The starting design was a 121-residue nanobody (VHH) modelled against a uracil DNA glycosylase superfamily protein from Sphingomonadales, possibly a single domain of it. Every structure and outcome described here was computed, and none was measured experimentally.

Target sequence: MAALPNLQIVVALGQVAHQSAVKVMGGRLPKATFAHGAEHRMPDGRILIDSYHPSRYNQNTGRIDDAMFEAVFARAVALRQMS

Starting nanobody, numbered sequentially rather than by an antibody scheme: QVQLQESGGGLVQPGGSLRLSCAASGRTENILFSSWFRQAPGKEREFVAVADLSDGRIFYADSVQGRFTVSRDDAKNTVYLQMNSLKPEDTAVYYCAILYVIGPDIYQLYWGQGTQVTVSS

Predicted complex (target, then binder):
């Protein structure tokens, strides 16, 4: 059986985005708990990956922490290759 | 939605150069991050480079730093990977991938089908 190369992966940054994504993807009740790096298989067939929102430290005037973003992106790509 | 097509792979001798292209088509207005990954036979896919298209910052894996360069042509929705000083260990299928904005802080991953790069004498 051929793999499903179109397995869709969605990344949510932060708990608010996570909750919105869960609702849109057919999740119900508080089953999918936000945690950095958590992976959730959603009822619509997609995988939701959680990440902390890139920090906007008081000392960091709006710069996104690229190393953290890189890690989330790399993880999302790695998960797709397993499908 | 968005389709990605890699091109530019091929066979090259050690020390040589190649330029890969990743052309995006379809609904491209909300692409935020563009990246390159590679996978050698029998190995896990590894990160090569990522570009933040909102501010132009680019980050490279340590193994390619100083040898590979990302550039882009926004008018063509194309990102390039210039690979110089190629080594046999750079042999892999190279994939481009993007994060496409689908909501506030919510992104969809898209990636291409890959292009083969072979570095061999």
């Amino acid at each position: 059986m051929a793999a499903l190369p179109n397995l869709q992966i969605v990344v949510a940054l932060g708990q608010v985005a996570h909750q919105s994504a869960v609702k849109v993807m057919g999740g119900r009740l508080p089953k999918a708990t936000f945690a950095h790096g958590a992976e959730h298989r959603m009822p619509d067939g997609r995988i939701l990956i959680d990440s902390y929102h890139p920090s906007r430290y008081n000392q960091n005037t709006g710069r996104i922490d690229d190393a953290m973003f890189e890690a989330v992106f790399a993880r999302a790509v790695a998960l797709r290759q397993m499908s | 939605q968005v389709q990605l097509q890699e091109s530019g792979g091929g066979l090259v001798q050690p020390g040589g150069s190649l330029r890969l292209s990743c052309a995006a088509s379809g609904r491209t207005e909300n692409i935020l991050f563009s990246s390159w990954f590679r996978q050698a036979p029998g190995k896990e896919r590894e990160f090569v480079a990522v570009a933040d298209l909102s501010d132009g910052r680019i980050f490279y894996a340590d193994s390619v730093q100083g040898r590979f360069t990302v550039s882009r042509d926004d008018a063509k929705n194309t990102v390039y990977l210039q690979m110089n000083s190629l080594k046999p260990e750079d042999t892999a299928v190279y994939y481009c991938a993007i994060l496409y904005v689908i909501g506030p802080d919510i992104y969809q991953l898209y990636w291409g089908q890959g292009t083969q790069v072979t570095v061999s004498s």

The binder's CDR3 lay along a target strand, with backbone hydrogen bonds from Asp105, Tyr107 and Leu109 to target Leu13, Val11 and Ile9, respectively. Binder Phe33, Ser35, Phe37, Val50, Ala97, Leu99 and Leu109 surrounded Phe73 on a target helix. In CDR2, Asp55 and Arg57 formed salt bridges with target Arg63 and Asp66, respectively.

## Mutant 1: Asp105→Val

Introducing Asp105→Val was predicted to lower binding sharply. Besides its backbone bond, the aspartate had touched target Leu13 and hydrogen-bonded to target His53. The mutant had no reliable pose, perhaps because valine cannot make that side-chain bond. The starting design was retained.

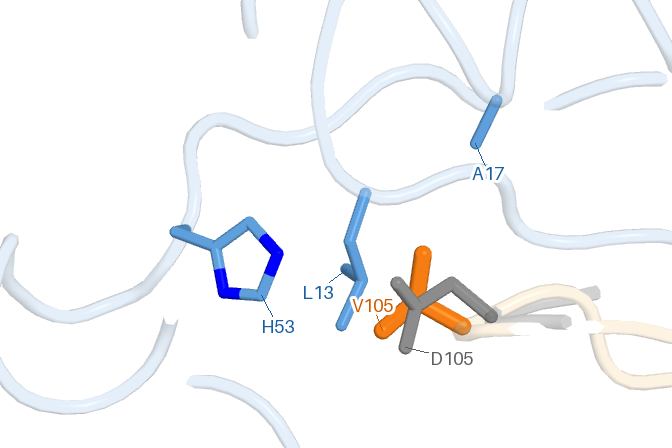
Asp105→Val near target Leu13, Ala17 and His53, with the old side chain gray, the new one orange and target residues blue. Here and below, any dashes link polar atoms that lie close in one sampled model; only those that persist from model to model count as bonds in the text.

## Mutant 2: Asp52→Asn + Tyr107→Thr

Asp52→Asn + Tyr107→Thr held a large predicted advantage over the starting design and became the best design so far. Asparagine removed a negative charge near target Asp66 and grazed target Pro54. Threonine gave up tyrosine's packing against target Leu13 and Phe69, but kept the backbone bond to target Val11 and added a second through its hydroxyl. Binder Phe33 and Arg57 also reached target Pro54, and Arg57 hydrogen-bonded to target Gln59. Charge relief and firmer strand pairing were both plausible causes, which this comparison could not separate.

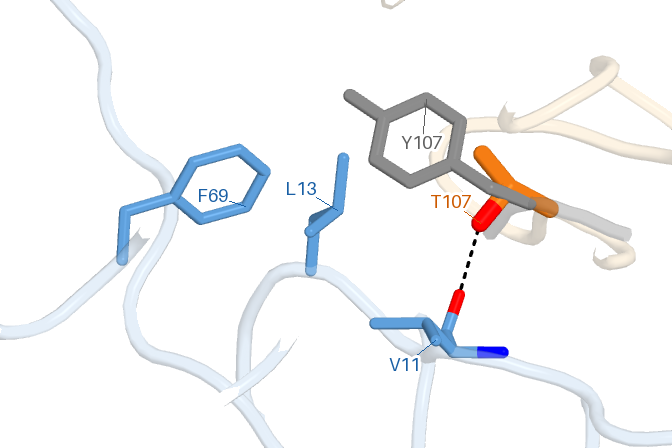
Tyr107→Thr beside target Val11, Leu13 and Phe69.

## Mutant 3: Leu99→Ile

Following Leu99→Ile, predicted binding was greatly reduced. Leucine had rested against target Phe73, whereas its isomer left the binder without a dependable pose. Isoleucine branches closer to the backbone, so shape probably mattered here as well as hydrophobicity. Leucine was kept.

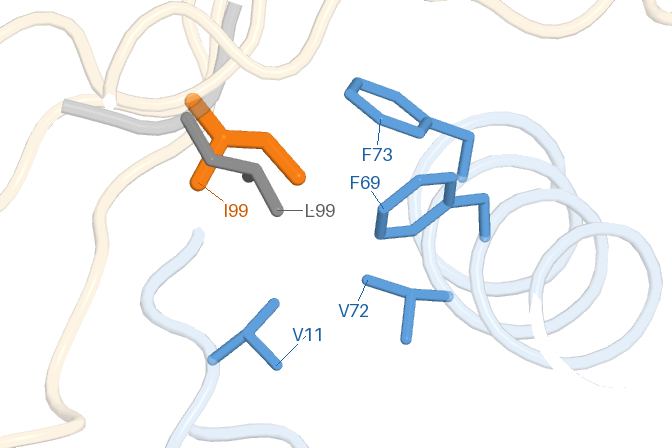
Leu99→Ile among target Val11, Phe69, Val72 and Phe73.

## Mutant 4: Asn52→Met + Asp105→Lys

Carrying Asn52→Met + Asp105→Lys, the binder was severely impaired in modelled binding and could not be placed with confidence. Methionine replaced a small polar residue beside target Pro54, while lysine put a long, positive side chain where aspartate had bonded to target His53. Either could have been responsible, and neither was adopted.

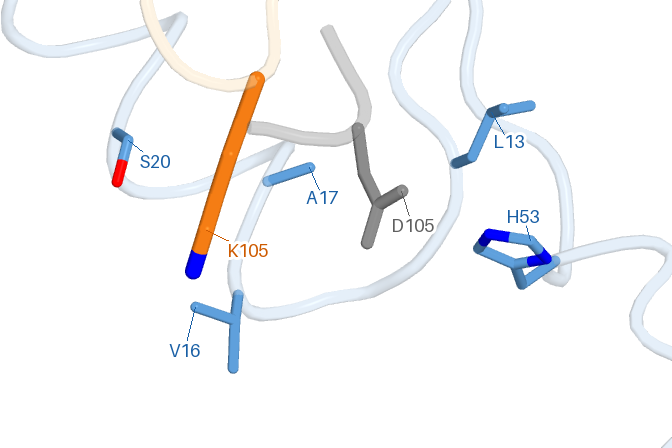
Asp105→Lys, laid onto the earlier design's pose, near target Leu13, Ala17 and His53.

## Mutant 5: Leu109→Trp

Per the model, Leu109→Trp lowered affinity substantially. Leucine had sat between the target's strand and helix, touching Ile9, Phe73, Ala76, Val77 and Arg80. No convincing pose emerged with tryptophan, whose rings were probably too bulky for this pocket, and the mutant was set aside.

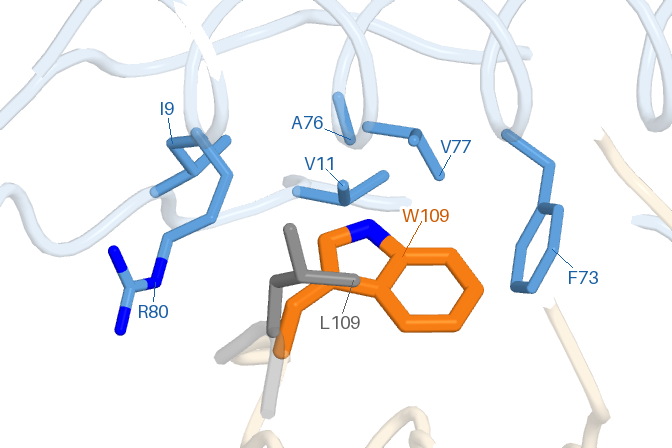
Leu109→Trp amid target Ile9, Phe73, Ala76, Val77 and Arg80.

## Mutant 6: Asp105→Gly + Thr107→Tyr

With Asp105→Gly + Thr107→Tyr, the predicted association deteriorated markedly, and both mutations were discarded. The two positions kept their backbone pairing, but glycine lost the bond to target His53, and tyrosine traded the hydroxyl bond to target Val11 for packing against target Leu13. Backbone pairing apparently could not make up for the two missing side-chain bonds.

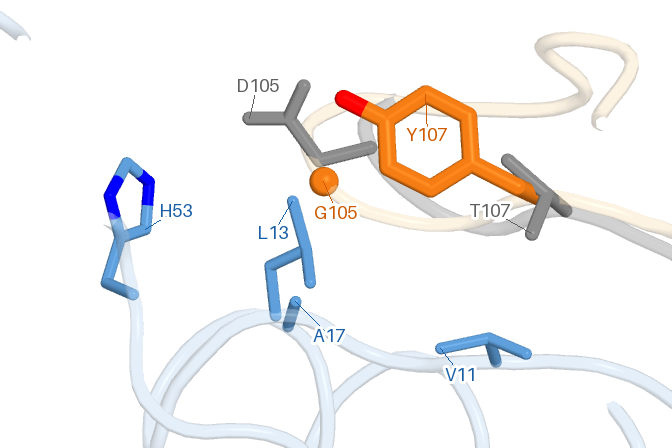
Asp105→Gly + Thr107→Tyr with target Val11, Leu13, Ala17 and His53.

## Mutant 7: Gln108→Arg

Introducing Gln108→Arg was computed to weaken binding greatly, leaving the pose uncertain. Glutamine had lain against target Gln8 and hydrogen-bonded to target Arg46. Arginine would bring a like charge to that partner, a likely source of repulsion. Glutamine stayed.

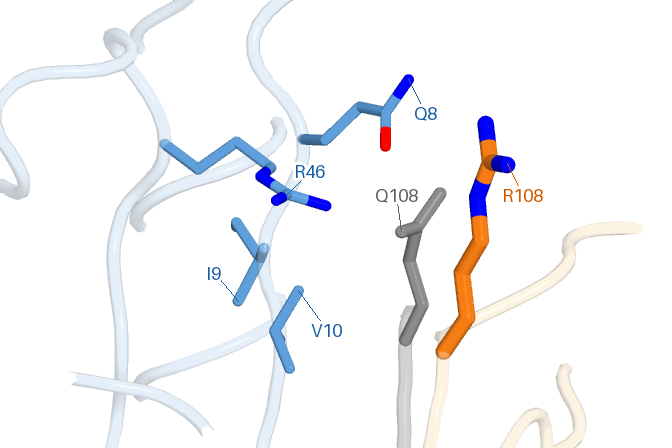
Gln108→Arg beside target Gln8, Ile9, Val10 and Arg46.

## Mutant 8: Phe33→Val

Between Phe33→Val and the best design so far, the predicted advantage lay with the latter. Valine in this CDR1 position still touched target Phe69 and Phe73 but no longer reached target Pro54, to which binder Arg57 also lost its hydrogen bond. A smaller hydrophobic residue seemed to do only part of the ring's work.

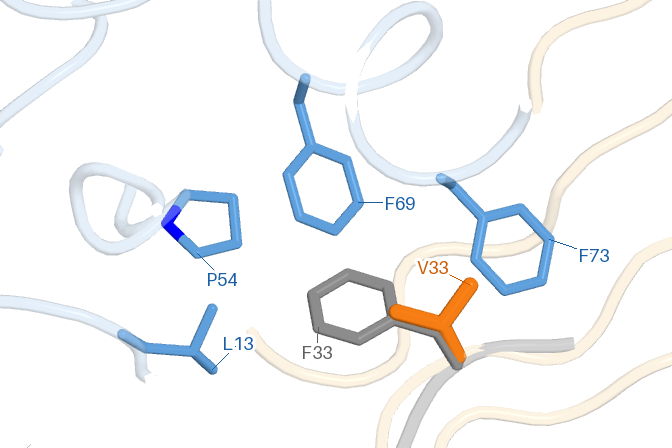
Phe33→Val facing target Leu13, Pro54, Phe69 and Phe73.

## Mutant 9: Pro104→Ile

Following Pro104→Ile, predicted binding was essentially unaltered. Both residues only brushed target Ala17, as suited a peripheral position. Binder Arg57 gained a salt bridge to target Asp66 while two contacts elsewhere were lost, and the mutation was not carried forward.

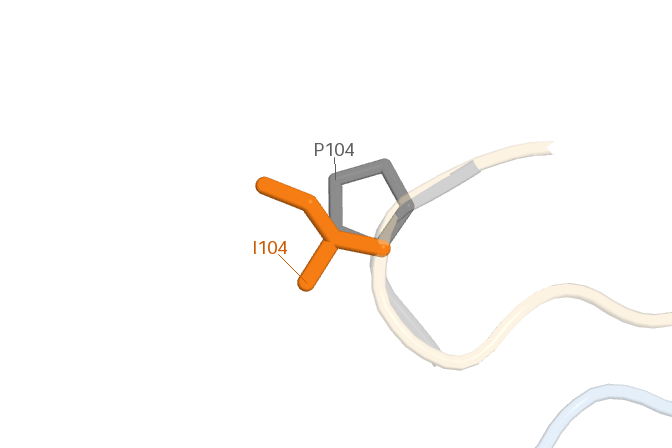
Pro104→Ile, with no target residue close enough to be drawn.

## Mutant 10: Pro104→Asp + Thr107→Tyr

Carrying Pro104→Asp + Thr107→Tyr, the binder was impaired in predicted binding, and the pair was dropped. Aspartate, like proline, scarcely met target Ala17. Tyrosine again lacked the extra bond to target Val11, and binder Phe33 and Arg57 lost their hold on target Pro54. These changes pointed toward position 107, without isolating it.

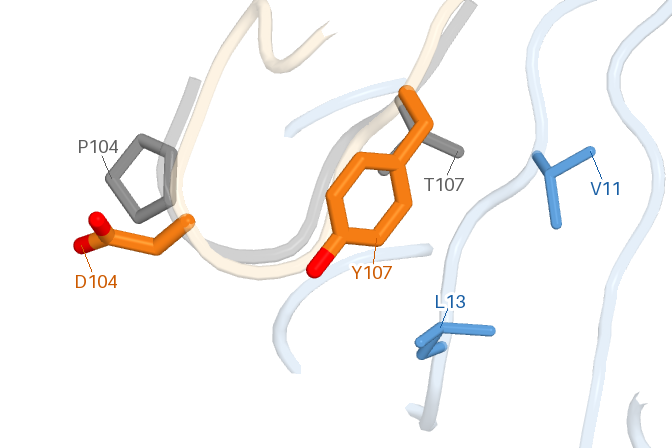
Pro104→Asp + Thr107→Tyr with target Val11 and Leu13.

## Mutant 11: Phe33→His

Per the model, Phe33→His reduced affinity steeply. Where phenylalanine had bridged target Pro54, Phe69 and Phe73, histidine made no lasting contact. Since valine had kept two of those partners, the patch appeared to need a nonpolar residue more than a ring as such. Phenylalanine was retained.

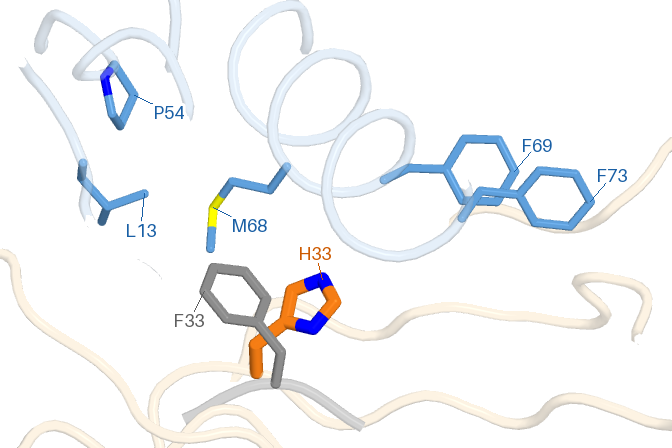
Phe33→His near target Leu13, Pro54, Phe69 and Phe73.

## Mutant 12: Leu109→Ala

With Leu109→Ala, the modelled association deteriorated badly and no trustworthy pose remained. A methyl group presumably left the pocket between target Ile9 and Phe73 largely empty. Together with the tryptophan result, this suggested a narrow size range, and leucine remained in place.

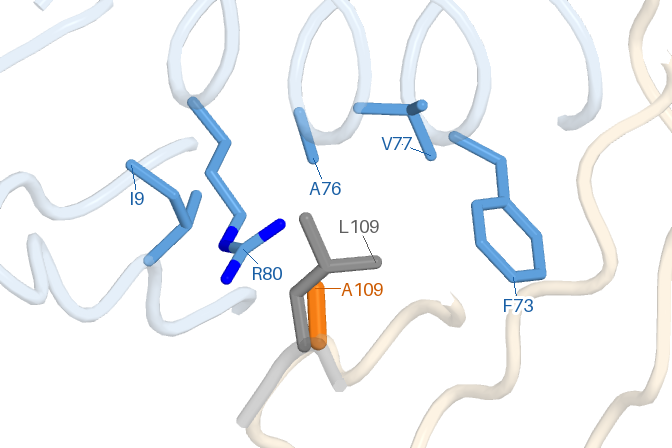
Leu109→Ala amid target Ile9, Phe73, Ala76, Val77 and Arg80.

## Mutant 13: Ser35→Tyr

Introducing Ser35→Tyr was predicted to lower binding drastically, so it was not kept. The small serine already touched target Phe73, within a crowded ring of binder side chains. Tyrosine gave no well-defined pose, probably because it competed for the space that the target's ring occupied.

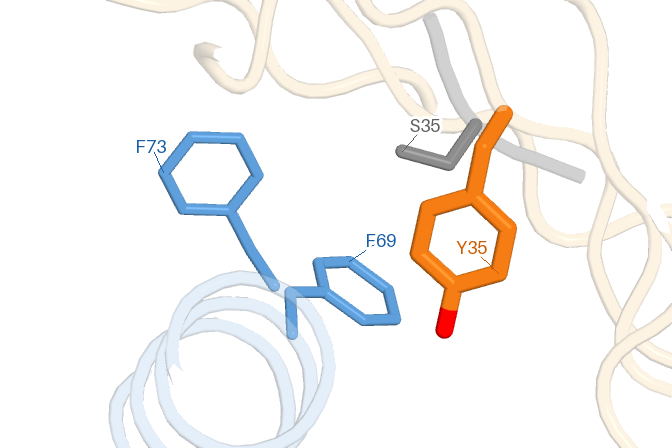
Ser35→Tyr opposite target Phe69 and Phe73.

## Mutant 14: Thr107→Tyr

Set against Thr107→Tyr alone, the best design so far kept a wide predicted advantage. Tyrosine regained target Leu13 but forfeited the hydroxyl bond to the backbone of target Val11, its own hydroxyl lying too far out to substitute. Binder contacts with target Pro54 and Gln59 also vanished. This isolated a contribution from threonine to mutant 2, and suggested that it helped seat distant loops. The contacts did not explain why the loss had been milder alongside Asp104.

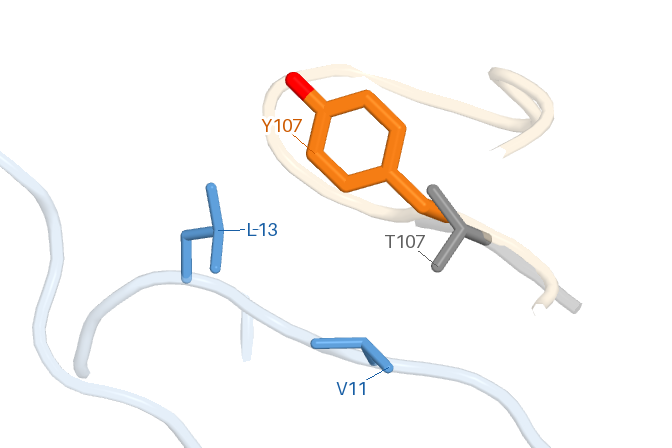
Thr107→Tyr beside target Val11 and Leu13.

## Mutant 15: Ser35→Gly

Following Ser35→Gly, predicted binding was enhanced, and this mutant became the best design so far. Glycine made only marginal contact with target Phe73, while binder Arg45 gained contact with target Ala78. Removing a polar hydroxyl may have let the target's ring settle more comfortably, consistent with the crowding inferred for tyrosine.

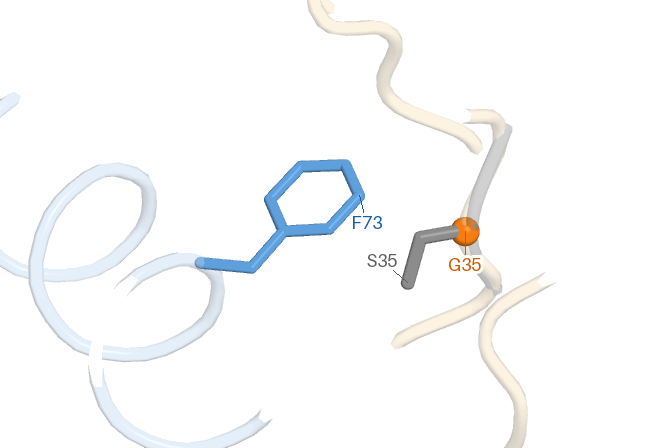
Ser35→Gly opposite target Phe73.

## Mutant 16: Ile106→Val + Thr107→Tyr

Carrying Ile106→Val + Thr107→Tyr, the binder was heavily impaired in computed binding, and neither mutation was taken up. The shorter valine held target Ala17 and Ala21 but lost Ser20, and tyrosine again lacked the second bond to target Val11. Because tyrosine alone had been so costly, valine's share was unknown.

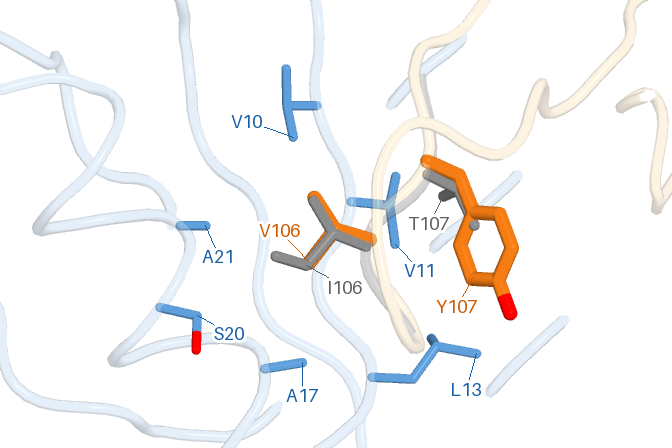
Ile106→Val + Thr107→Tyr near target Val11, Leu13, Ala17, Ser20 and Ala21.

## Mutant 17: Arg57→Gly + Thr107→Tyr

Per the model, Arg57→Gly + Thr107→Tyr lowered affinity greatly. Glycine removed arginine's hydrogen bonds to target Gln59 and the Pro54 backbone, and tyrosine removed the hydroxyl bond to target Val11. Tyrosine alone had already disrupted all three, so arginine's own importance remained unresolved. The pair was rejected.

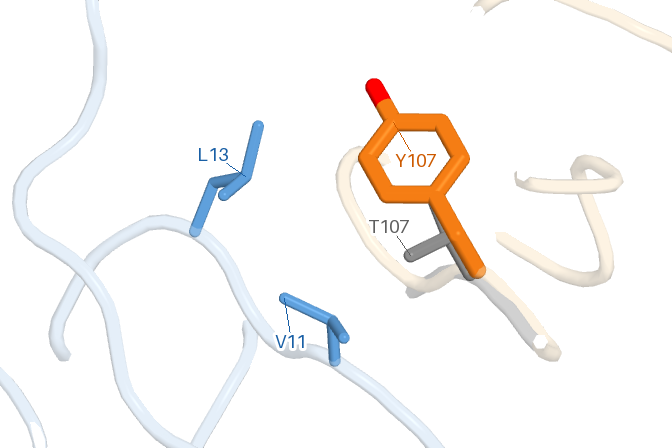
Thr107→Tyr in this double mutant, beside target Val11 and Leu13.

## Mutant 18: Asp55→Thr

With Asp55→Thr, the predicted association improved, giving a new best design so far. The aspartate had by then no stable target partner, and threonine lightly touched target Pro54 and Arg56. Binder Asn52 took over from Arg57 in bonding to the target's Pro54 backbone, Arg57 packed against target Gln59 instead of hydrogen-bonding to it, and binder Phe33 reached target Leu13. The gain may have come from this resettling around CDR2 more than from threonine's own contacts.

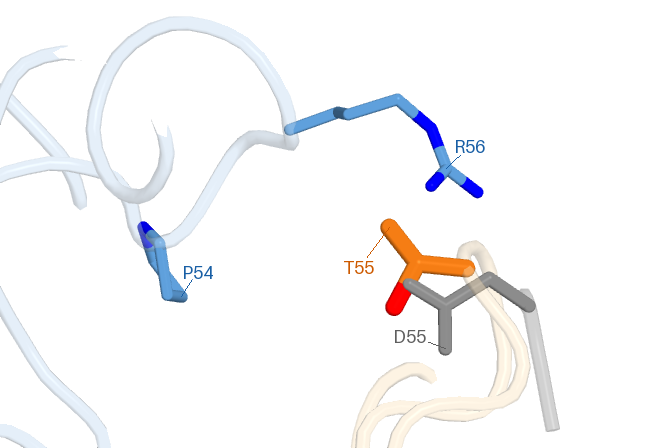
Asp55→Thr near target Pro54 and Arg56.

## Mutant 19: Leu109→Arg

Introducing Leu109→Arg was predicted to cause a large loss of binding, with no credible pose. Arginine would place a charge in the mostly nonpolar pocket that leucine had filled, next to target Arg80. Burial of that charge and repulsion were both likely penalties, and leucine was kept.

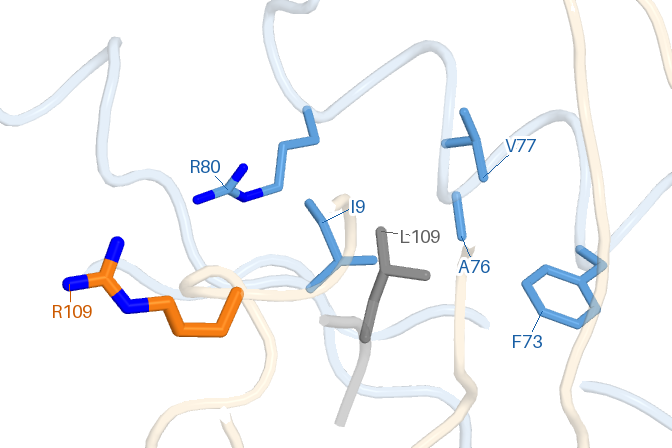
Leu109→Arg, laid onto the earlier design's pose, amid target Ile9, Phe73, Val77 and Arg80.

## The final design and the target's preferences

The best design overall was mutant 18, which carried Ser35→Gly + Asp52→Asn + Asp55→Thr + Tyr107→Thr. Its interface was modelled with confidence, and its predicted binding far exceeded that of the starting design.

Final sequence: QVQLQESGGGLVQPGGSLRLSCAASGRTENILFSGWFRQAPGKEREFVAVANLSTGRIFYADSVQGRFTVSRDDAKNTVYLQMNSLKPEDTAVYYCAILYVIGPDITQLYWGQGTQVTVSS

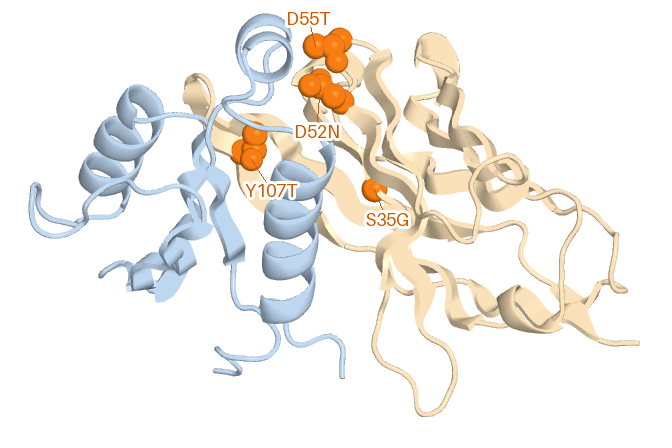
The whole final complex, with the target pale blue, the binder pale orange and side chains that differ from the start as orange spheres.

The predictions favored a CDR3 paired with the target backbone from Ile9 to Leu13 and secured by well-matched side chains. On the binder, these were aspartate at 105 for target His53, threonine at 107 for the target's Val11 backbone, neutral glutamine at 108 for target Arg46, and leucine at 109 for the pocket between strand and helix. Around target Phe73, they favored phenylalanine at binder position 33, leucine at 99 and space at 35, best provided by glycine. Near target Pro54, neutral polar residues at binder positions 52 and 55 were preferred, although Asn52 was never assessed alone. Binder position 104 tolerated isoleucine.

The changes to avoid, according to the predictions, were bulk at binder position 35, a smaller or polar residue at 33, early branching at 99, loss of the hydrogen-bonding side chain at 105, tyrosine at 107, positive charge at 108, and a much larger, much smaller or charged residue at 109.